The surface that this binder covered ran along a helix of a bacterial YdhG-like domain-containing protein and spilled onto the neighbouring helices and loops. Its middle was largely nonpolar, with a mixture of acidic and basic side chains at one end and a run of basic ones at the other.

Here is the target sequence: MTNADPAFQTPSVAAAFAAFPDAARPHLLDLRRLILETAAQTPGVGALQEVLKWGQPAYLTAQSKSGSTIRLGVPKTGGVAIYTHCQTTLISDFRAILPDAFRYEGNRAILLDTGEALQEDRLCMFIASALTYHLRKRVSGKSLSEV

And here is the starting design, a minibinder of 94 residues: QKLSVEEENAIVRALHRIQLAEIERALRKEGYSPDEIISIMREWRALFRRFRRRRAAARRARGEGGEEGAKADAKVEEQDEEEQKEHEERERRQ

Predicted starting complex, target first:
Amino acid sequence: MTNADPAFQTPSVAAAFAAFPDAARPHLLDLRRLILETAAQTPGVGALQEVLKWGQPAYLTAQSKSGSTIRLGVPKTGGVAIYTHCQTTLISDFRAILPDAFRYEGNRAILLDTGEALQEDRLCMFIASALTYHLRKRVSGKSLSEV
Amino acid sequence: QKLSVEEENAIVRALHRIQLAEIERALRKEGYSPDEIISIMREWRALFRRFRRRRAAARRARGEGGEEGAKADAKVEEQDEEEQKEHEERERRQ
């Protein structure tokens, strides 16, 4: 039940997508669609705010505060990337589960080639994990006991 | 680091269990009623089931896993249904 390209929330984000290299833009638009679809399907996430962070499209759970911010961009090495906050365990957890599914960069990114099909099944699982990161951690004993 | 379908399923299932437990604790802390918790946890389990089914379907479309993989996938579905039933019974008891 998805449109090809849901309307952008701001002209600045639309311009950022238009400015991406032609080779990368289709994958970045597909990743955007997956983020929005996953948010709609994932309990507790609610509406996402779409903005620019450091010139990159960024997706925030501003109302629910359920998750960590996801950013999309083109790394210097080419291809496309999904970025998360490096202090989360999102990348390290997924690397432990599916070490060969993606190219991982540090604790901050999944790197994707423009020449390969998106693994949507695995990406949606990662996206849902990011969008619920704080909800899932907010009441853990570790998080609540840190003062 | 090639994992069998059964091994991948076990790892993904373990991740989903951890996430479900975290969500349930959050709902209890926020004061949701037992009926609300059952309802919300059903939605979460359905979401995770959809992810696993998408993975299984993608694997079959690539010609991977064979009959052993299909049996492993069916086993996970049975295990998940039993766990959901047990969780709801436990929640109704408070």
């Amino acid at each position: 039940m998805t449109n090809a390209d849901p309307a952008f929330q701001t002209p600045s984000v639309a311009a950022a997508f238009a400015a991406f290299p032609d080779a990368a833009r289709p994958h970045l638009l597909d990743l955007r669609r997956l983020i929005l679809e996953t948010a709609a399907q994932t309990p507790g996430v609610g509406a996402l705010q779409e903005v620019l962070k450091w010139g990159q499209p960024a997706y925030l759970t501003a109302q629910s505060k359920s998750g960590s911010t996801i950013r999309l961009g083109v790394p210097k090495t080419g291809g496309v990337a999904i970025y998360t906050h490096c202090q989360t365990t999102l990348i390290s957890d997924f690397r432990a589960i599916l070490p060969d599914a993606f190219r991982y960069e540090g604790n901050r990114a999944i790197l994707l080639d423009t020449g390969e099909a998106l693994q949507e099944d695995r990406l949606c699982m990662f996206i849902a994990s990011a969008l619920t990161y704080h909800l899932r951690k907010r009441v853990s004993g570790k998080s609540l006991s840190e003062v | 680091q090639k994992l069998s379908v059964e091994e991948e399923n076990a790892i993904v299932r373990a991740l989903h269990r951890i996430q479900l437990a975290e969500i349930e604790r959050a709902l209890r802390k926020e004061g949701y009623s037992p009926d609300e918790i059952i309802s919300i946890m059903r939605e979460w389990r359905a979401l995770f089931r959809r992810f696993r089914r998408r993975r299984a379907a993608a694997r079959r479309a690539r010609g991977e896993g064979g009959e052993e993989g299909a049996k492993a996938d069916a086993k996970v579905e049975e295990q998940d249904e039993e766990e959901q039933k047990e969780h709801e019974e436990r929640e109704r008891r408070q």

Every structure and every effect on binding that I describe came from computation, and none was measured.

The binder began with two helices against the target. On the first, Glu8 paired with target Arg122, Ile11 and Leu15 rested on target Ile97, and Glu22 reached target Arg136 and Lys137. On the second, Trp44 and Leu47 lay by target Thr42, and Phe51 covered the nonpolar middle. Each variant was made from the best design so far, which I call the baseline, and was compared with it.

The first variant, K29R, was a far poorer predicted binder. Lys29, on the binder's first helix, had no consistent partner on the target, and with arginine there the complex could not be modelled reliably. The edit kept the positive charge, and the contacts did not explain so large a loss.

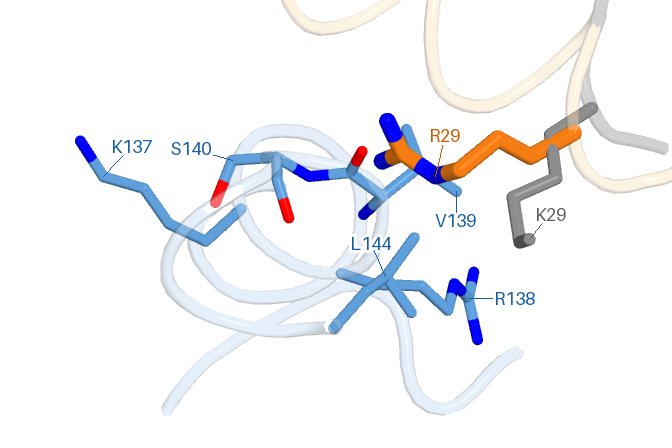
K29R laid onto the earlier design's pose near target Lys137, Arg138 and Val139, with the old side chain gray, the new one orange and the target's residues blue. The close-ups each come from a single predicted structure, whose polar contacts are dashed; the description keeps to bonds found in a majority of the models.

With H16F/W44Y, the modelled interface improved greatly. Binder His16 had only grazed target Met125, whereas phenylalanine settled against it, a natural pairing of an aromatic ring with methionine. On the second helix, Trp44 had lain across target Thr42, Pro43 and Thr132; tyrosine stayed on Pro43 and added a hydrogen bond to its backbone. Either edit could have supplied the gain, and both passed into the new baseline.

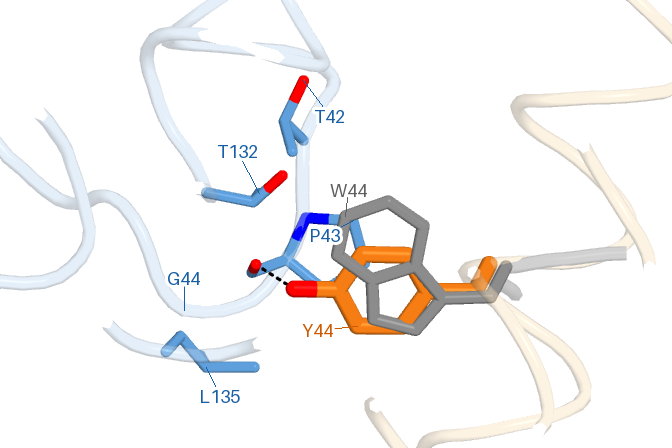
W44Y beside target Thr42, Pro43 and Thr132.

I23T/L47A was expected to reduce affinity sharply. In the baseline, binder Ile23 leaned on target Leu135 and Arg136, and binder Leu47 on target Gln41 and Thr42. Both edits removed hydrophobic bulk, plausibly loosening both helices at once, but the variant had no trustworthy placement in which to check that.

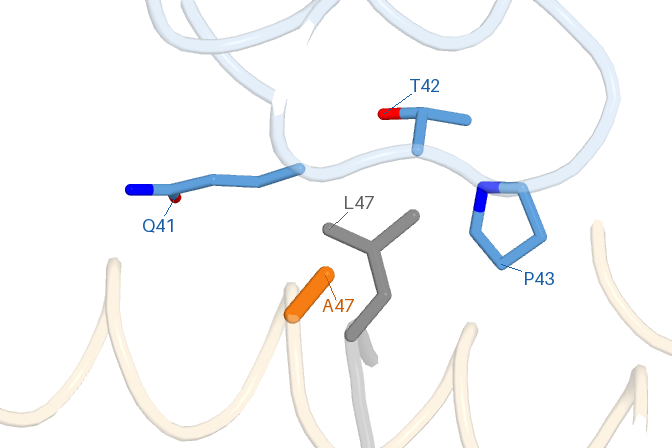
L47A with target Gln41, Thr42 and Pro43.

Next came F51L, and the modelled interaction got much weaker. The binder's phenylalanine had spanned target Cys124, Met125 and Ala128, while leucine reached only Met125. Binder Ala58 also lost touch with target Asp121. Since leucine is hydrophobic too, I infer that this patch needed the breadth of the ring as well as its nonpolar character.

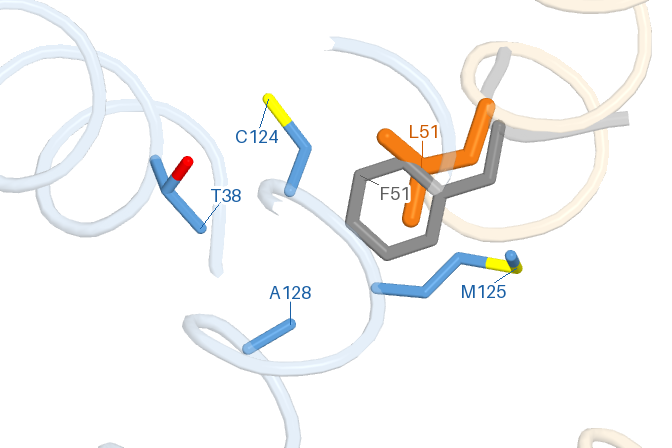
F51L facing target Cys124, Met125 and Ala128.

The pair L15M/I23Y was expected to hurt badly. Both sites were on the binder's first helix, Leu15 against target Ile97 and Ile23 against target Leu135 and Arg136. No dependable arrangement of the complex emerged. Tyrosine may have been too bulky for the space that isoleucine filled, although its effect could not be separated from that of the methionine.

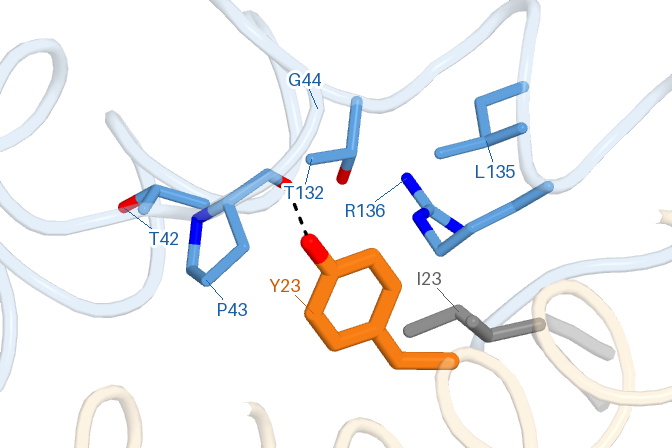
I23Y among target Thr132, Leu135 and Arg136.

E22H on its own made a much poorer predicted binder. The binder's Glu22 had formed salt bridges with target Arg136 and Lys137, at the basic end of the site. Histidine is mostly uncharged at neutral pH and cannot stand in for a carboxylate. The variant's position on the target was uncertain, but the loss of that charge pairing was the likely cause.

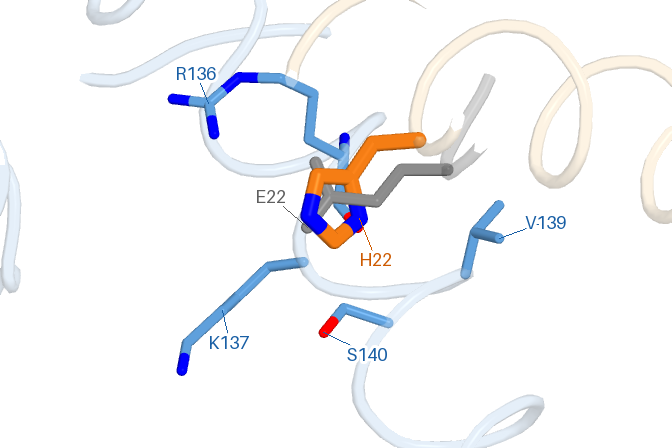
E22H next to target Arg136 and Lys137.

Under E8M/E43R, the modelled interface deteriorated severely, and the binder could no longer be placed with confidence. Binder Glu8 had made a salt bridge to target Arg122, which methionine cannot do, and binder Glu43 had touched target Pro43. Removing two acids while adding an arginine may have suited this arginine-rich surface poorly, though neither edit could be blamed individually.

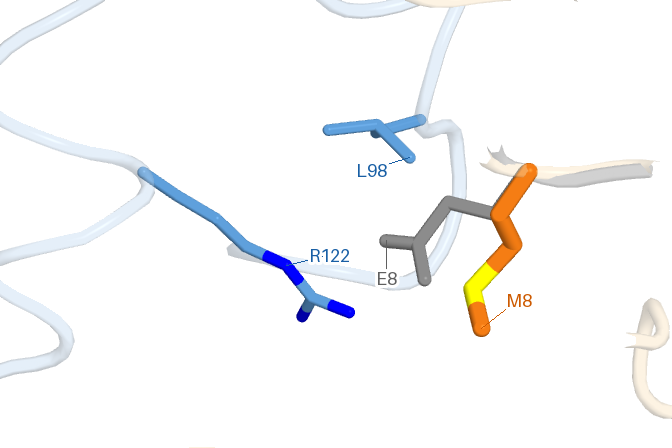
E8M laid onto the earlier design's pose, with target Leu98 and Arg122.

F51R was expected to reduce affinity by a wide margin. It put a charged group where the binder's ring had covered target Cys124, Met125 and Ala128, and no reliable complex resulted. Burying a charge without a partner is costly. Taken with the leucine variant, this suggested that the position called for a side chain both large and nonpolar.

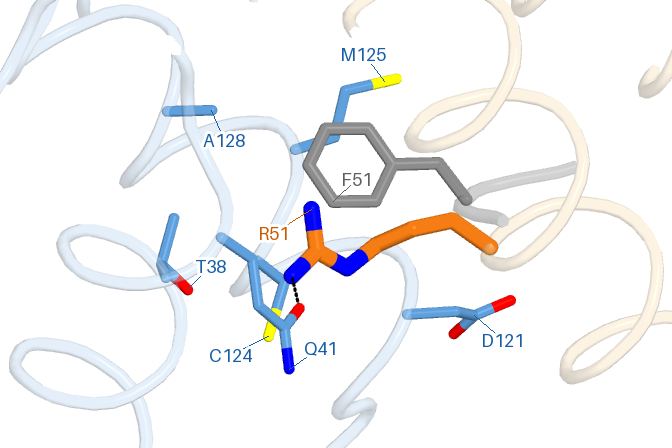
F51R near target Asp121, Cys124, Met125 and Ala128.

The modelled interaction also became far weaker with K29W/R54Y. Binder Lys29 had only skimmed target Arg138 and Val139, while binder Arg54 had bridged to target Glu120 and lain against Asp121, albeit close to the like charge of target Arg33. The new contacts could not be trusted. Losing the salt bridge was one plausible cause, but position 29 had already proved sensitive by itself.

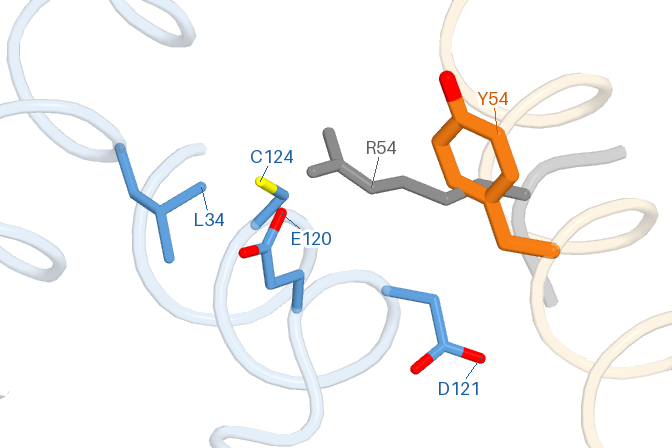
R54Y alongside target Leu34, Glu120 and Asp121.

I11R was expected to enhance affinity substantially. Isoleucine, on the binder's first helix, had simply rested on target Ile97. Arginine kept that contact and added a hydrogen bond to the Ile97 backbone, so its long stem and hydrogen-donating tip probably both served a purpose. Elsewhere, binder Arg62 gained a salt bridge to target Asp121, Tyr44 met target Thr42, and Arg54 was no longer close to target Arg33. This variant became the baseline.

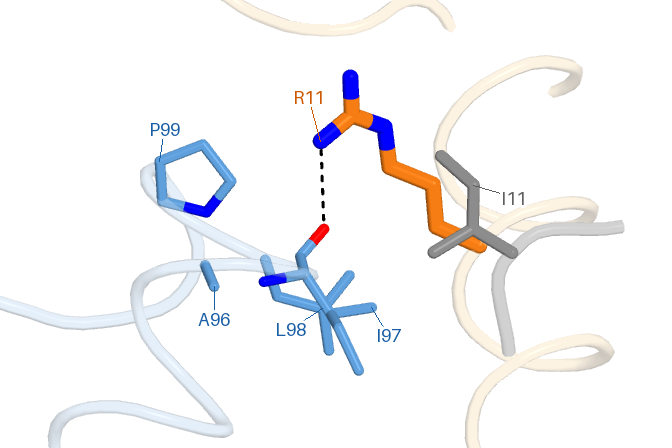
I11R with target Ala96, Ile97, Leu98 and Pro99.

E30D/R55W left predicted affinity about where it was. Binder Glu30 had hardly reached target Arg138, and aspartate formed a salt bridge with it. At binder position 55, tryptophan kept target Met125 and exchanged Asp121 for Leu98 and Arg122. However, the bridge from binder Arg62 to target Asp121 disappeared. Gains and losses may have cancelled, and neither edit was kept.

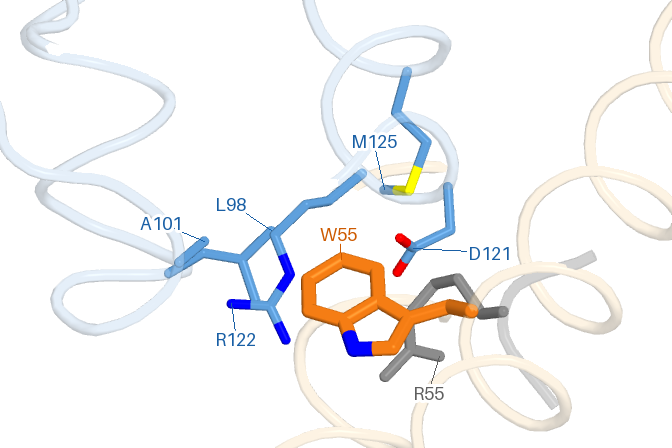
R55W amid target Leu98, Asp121, Arg122 and Met125.

A far poorer predicted binder came from E43I. On the second helix, isoleucine touched target Pro43 just as glutamate had, but the neighbouring Tyr44 lost target Thr132, and binder Arg62 lost its bridge to target Asp121. The helix may have shifted, or the negative charge may have mattered; the local contact alone did not account for the drop.

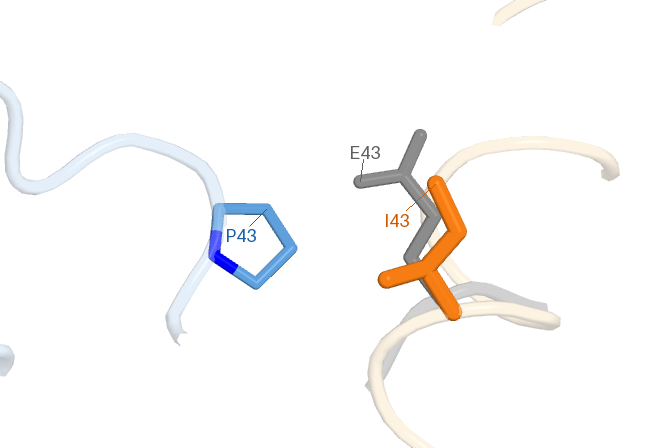
E43I beside target Pro43.

E8P/R54E was expected to hurt a great deal. The edits removed the binder's salt-bridge partners for target Arg122 and Glu120, respectively, and left its placement unresolved. Proline also tends to disrupt a helix, and glutamate at position 54 would have faced the target's acidic Glu120 and Asp121. Any of these could have contributed.

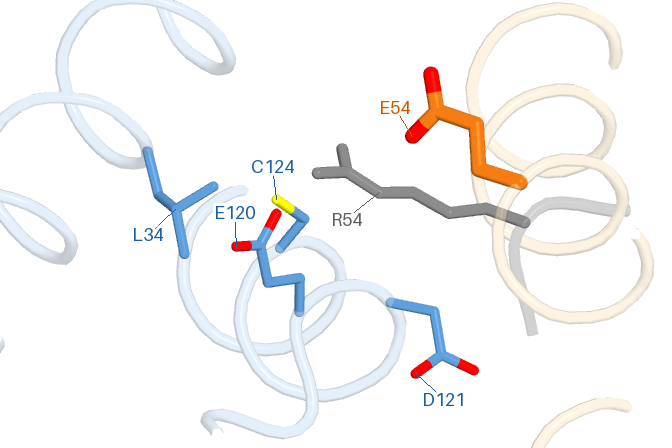
R54E near target Glu120, Asp121 and Cys124.

With Q19T, the modelled interaction was essentially unchanged. Binder Gln19 had hydrogen-bonded to target Ser129 and lain against Arg136, whereas the shorter threonine merely brushed Arg136. Binder Lys29 also lost a contact with target Val139. The hydrogen bond apparently added little, perhaps because water can satisfy such groups nearly as well. The baseline kept its glutamine.

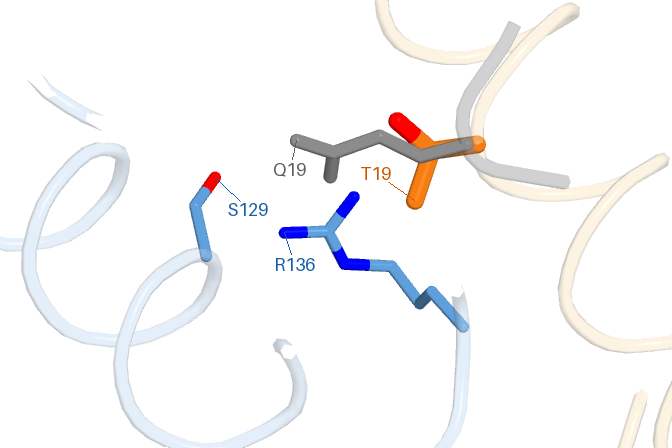
Q19T with target Ser129 and Arg136.

L3N was expected neither to help nor to hurt. Leu3, in the loop before the binder's first helix, had used its backbone to hydrogen-bond with target Asp100. Asparagine made no lasting contact, and binder Tyr44 slipped off target Thr42. These contacts seemed dispensable, and the edit was not carried forward.

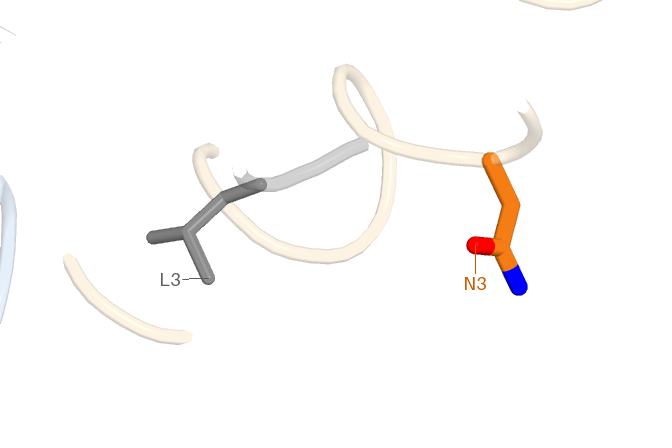
L3N, with the old binder laid onto the new pose and no target residue close enough to be drawn.

F16Y/E30A gave a comparable predicted binder, so the baseline stood. Tyrosine at binder position 16 sat on target Met125 as phenylalanine had, suggesting room for a hydroxyl on the ring. Alanine at position 30 gave up only a glancing contact with target Arg138. Binder Arg54 came near target Arg33 again, without an evident net cost.

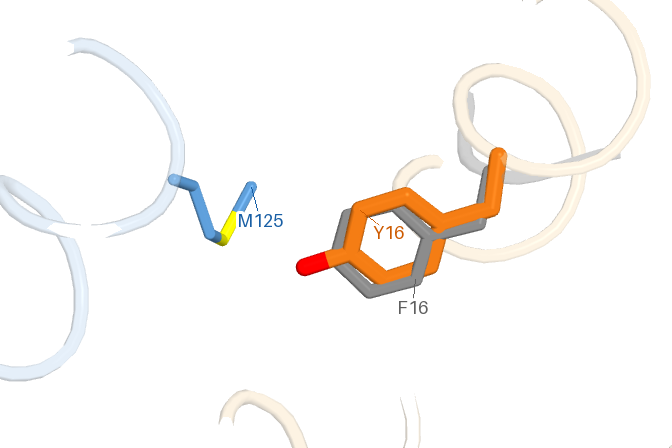
F16Y against target Met125.

The modelled interface also held level with R25E/Y44Q, and neither edit was retained. Binder position 25 lost a faint contact with target Val139. More strikingly, Tyr44 had covered target Thr42, Pro43 and Thr132 and bonded to the Pro43 backbone, yet glutamine scarcely reached that loop. Unless the new glutamate compensated near the target's basic end, the tyrosine's contacts mattered less than their appearance suggested.

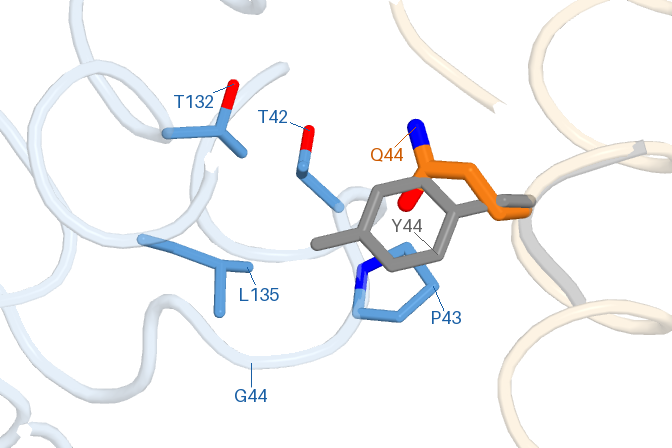
Y44Q by target Thr42, Pro43 and Thr132.

L15S was expected to enhance affinity, and it entered the baseline. The binder's leucine had touched target Phe94 and Ile97, while serine retained only Ile97. Meanwhile, binder Leu3 gained contact with target Pro99 and binder Arg55 with target Arg122, although binder Arg59 also came near that like charge. A smaller side chain may have let the binder settle differently, but the contacts at position 15 did not themselves explain the benefit.

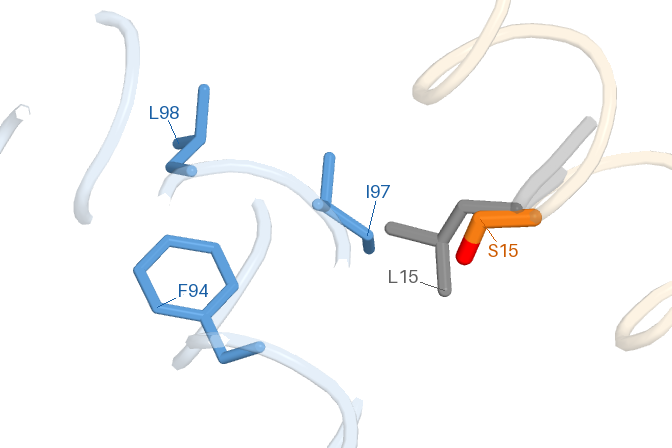
L15S next to target Phe94, Ile97 and Leu98.

That made I11R/L15S/H16F/W44Y the best design overall, and a far better predicted binder than the start. Its interface was modelled with confidence, and Arg11 now directed its hydrogen bond to the backbone of target Ala96 while still lying on Ile97.

Here is its sequence: QKLSVEEENARVRASFRIQLAEIERALRKEGYSPDEIISIMREYRALFRRFRRRRAAARRARGEGGEEGAKADAKVEEQDEEEQKEHEERERRQ

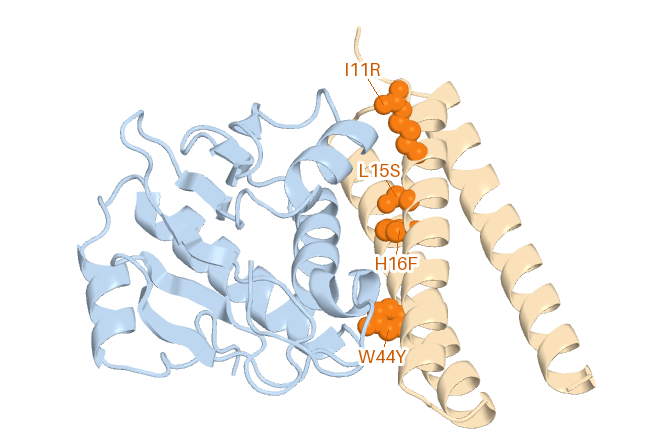
The whole final complex, with the target pale blue, the binder pale orange and the side chains that differ from the start as orange spheres.

So what did this target want from a binder? The predictions most clearly favored a broad nonpolar ring at binder position 51, over target Cys124, Met125 and Ala128, and an acid at position 22, facing target Arg136 and Lys137. Beside target Ile97, they favored arginine at binder position 11, able to reach the target's backbone, and a small serine over leucine at 15. They also preferred keeping binder Lys29 and Glu43, for less obvious reasons.

On the softer evidence of paired edits, they favored phenylalanine or tyrosine at binder position 16, aliphatic bulk at 23 and 47, and the complementary charges of Glu8 and Arg54. Binder positions 3, 19, 25, 30, 44 and 55 each accepted a substitution with little predicted change. The things to avoid, by these predictions, were shrinking or charging the central ring and stripping away the acid at the basic end, and probably also giving up the salt bridges to target Glu120 and Arg122.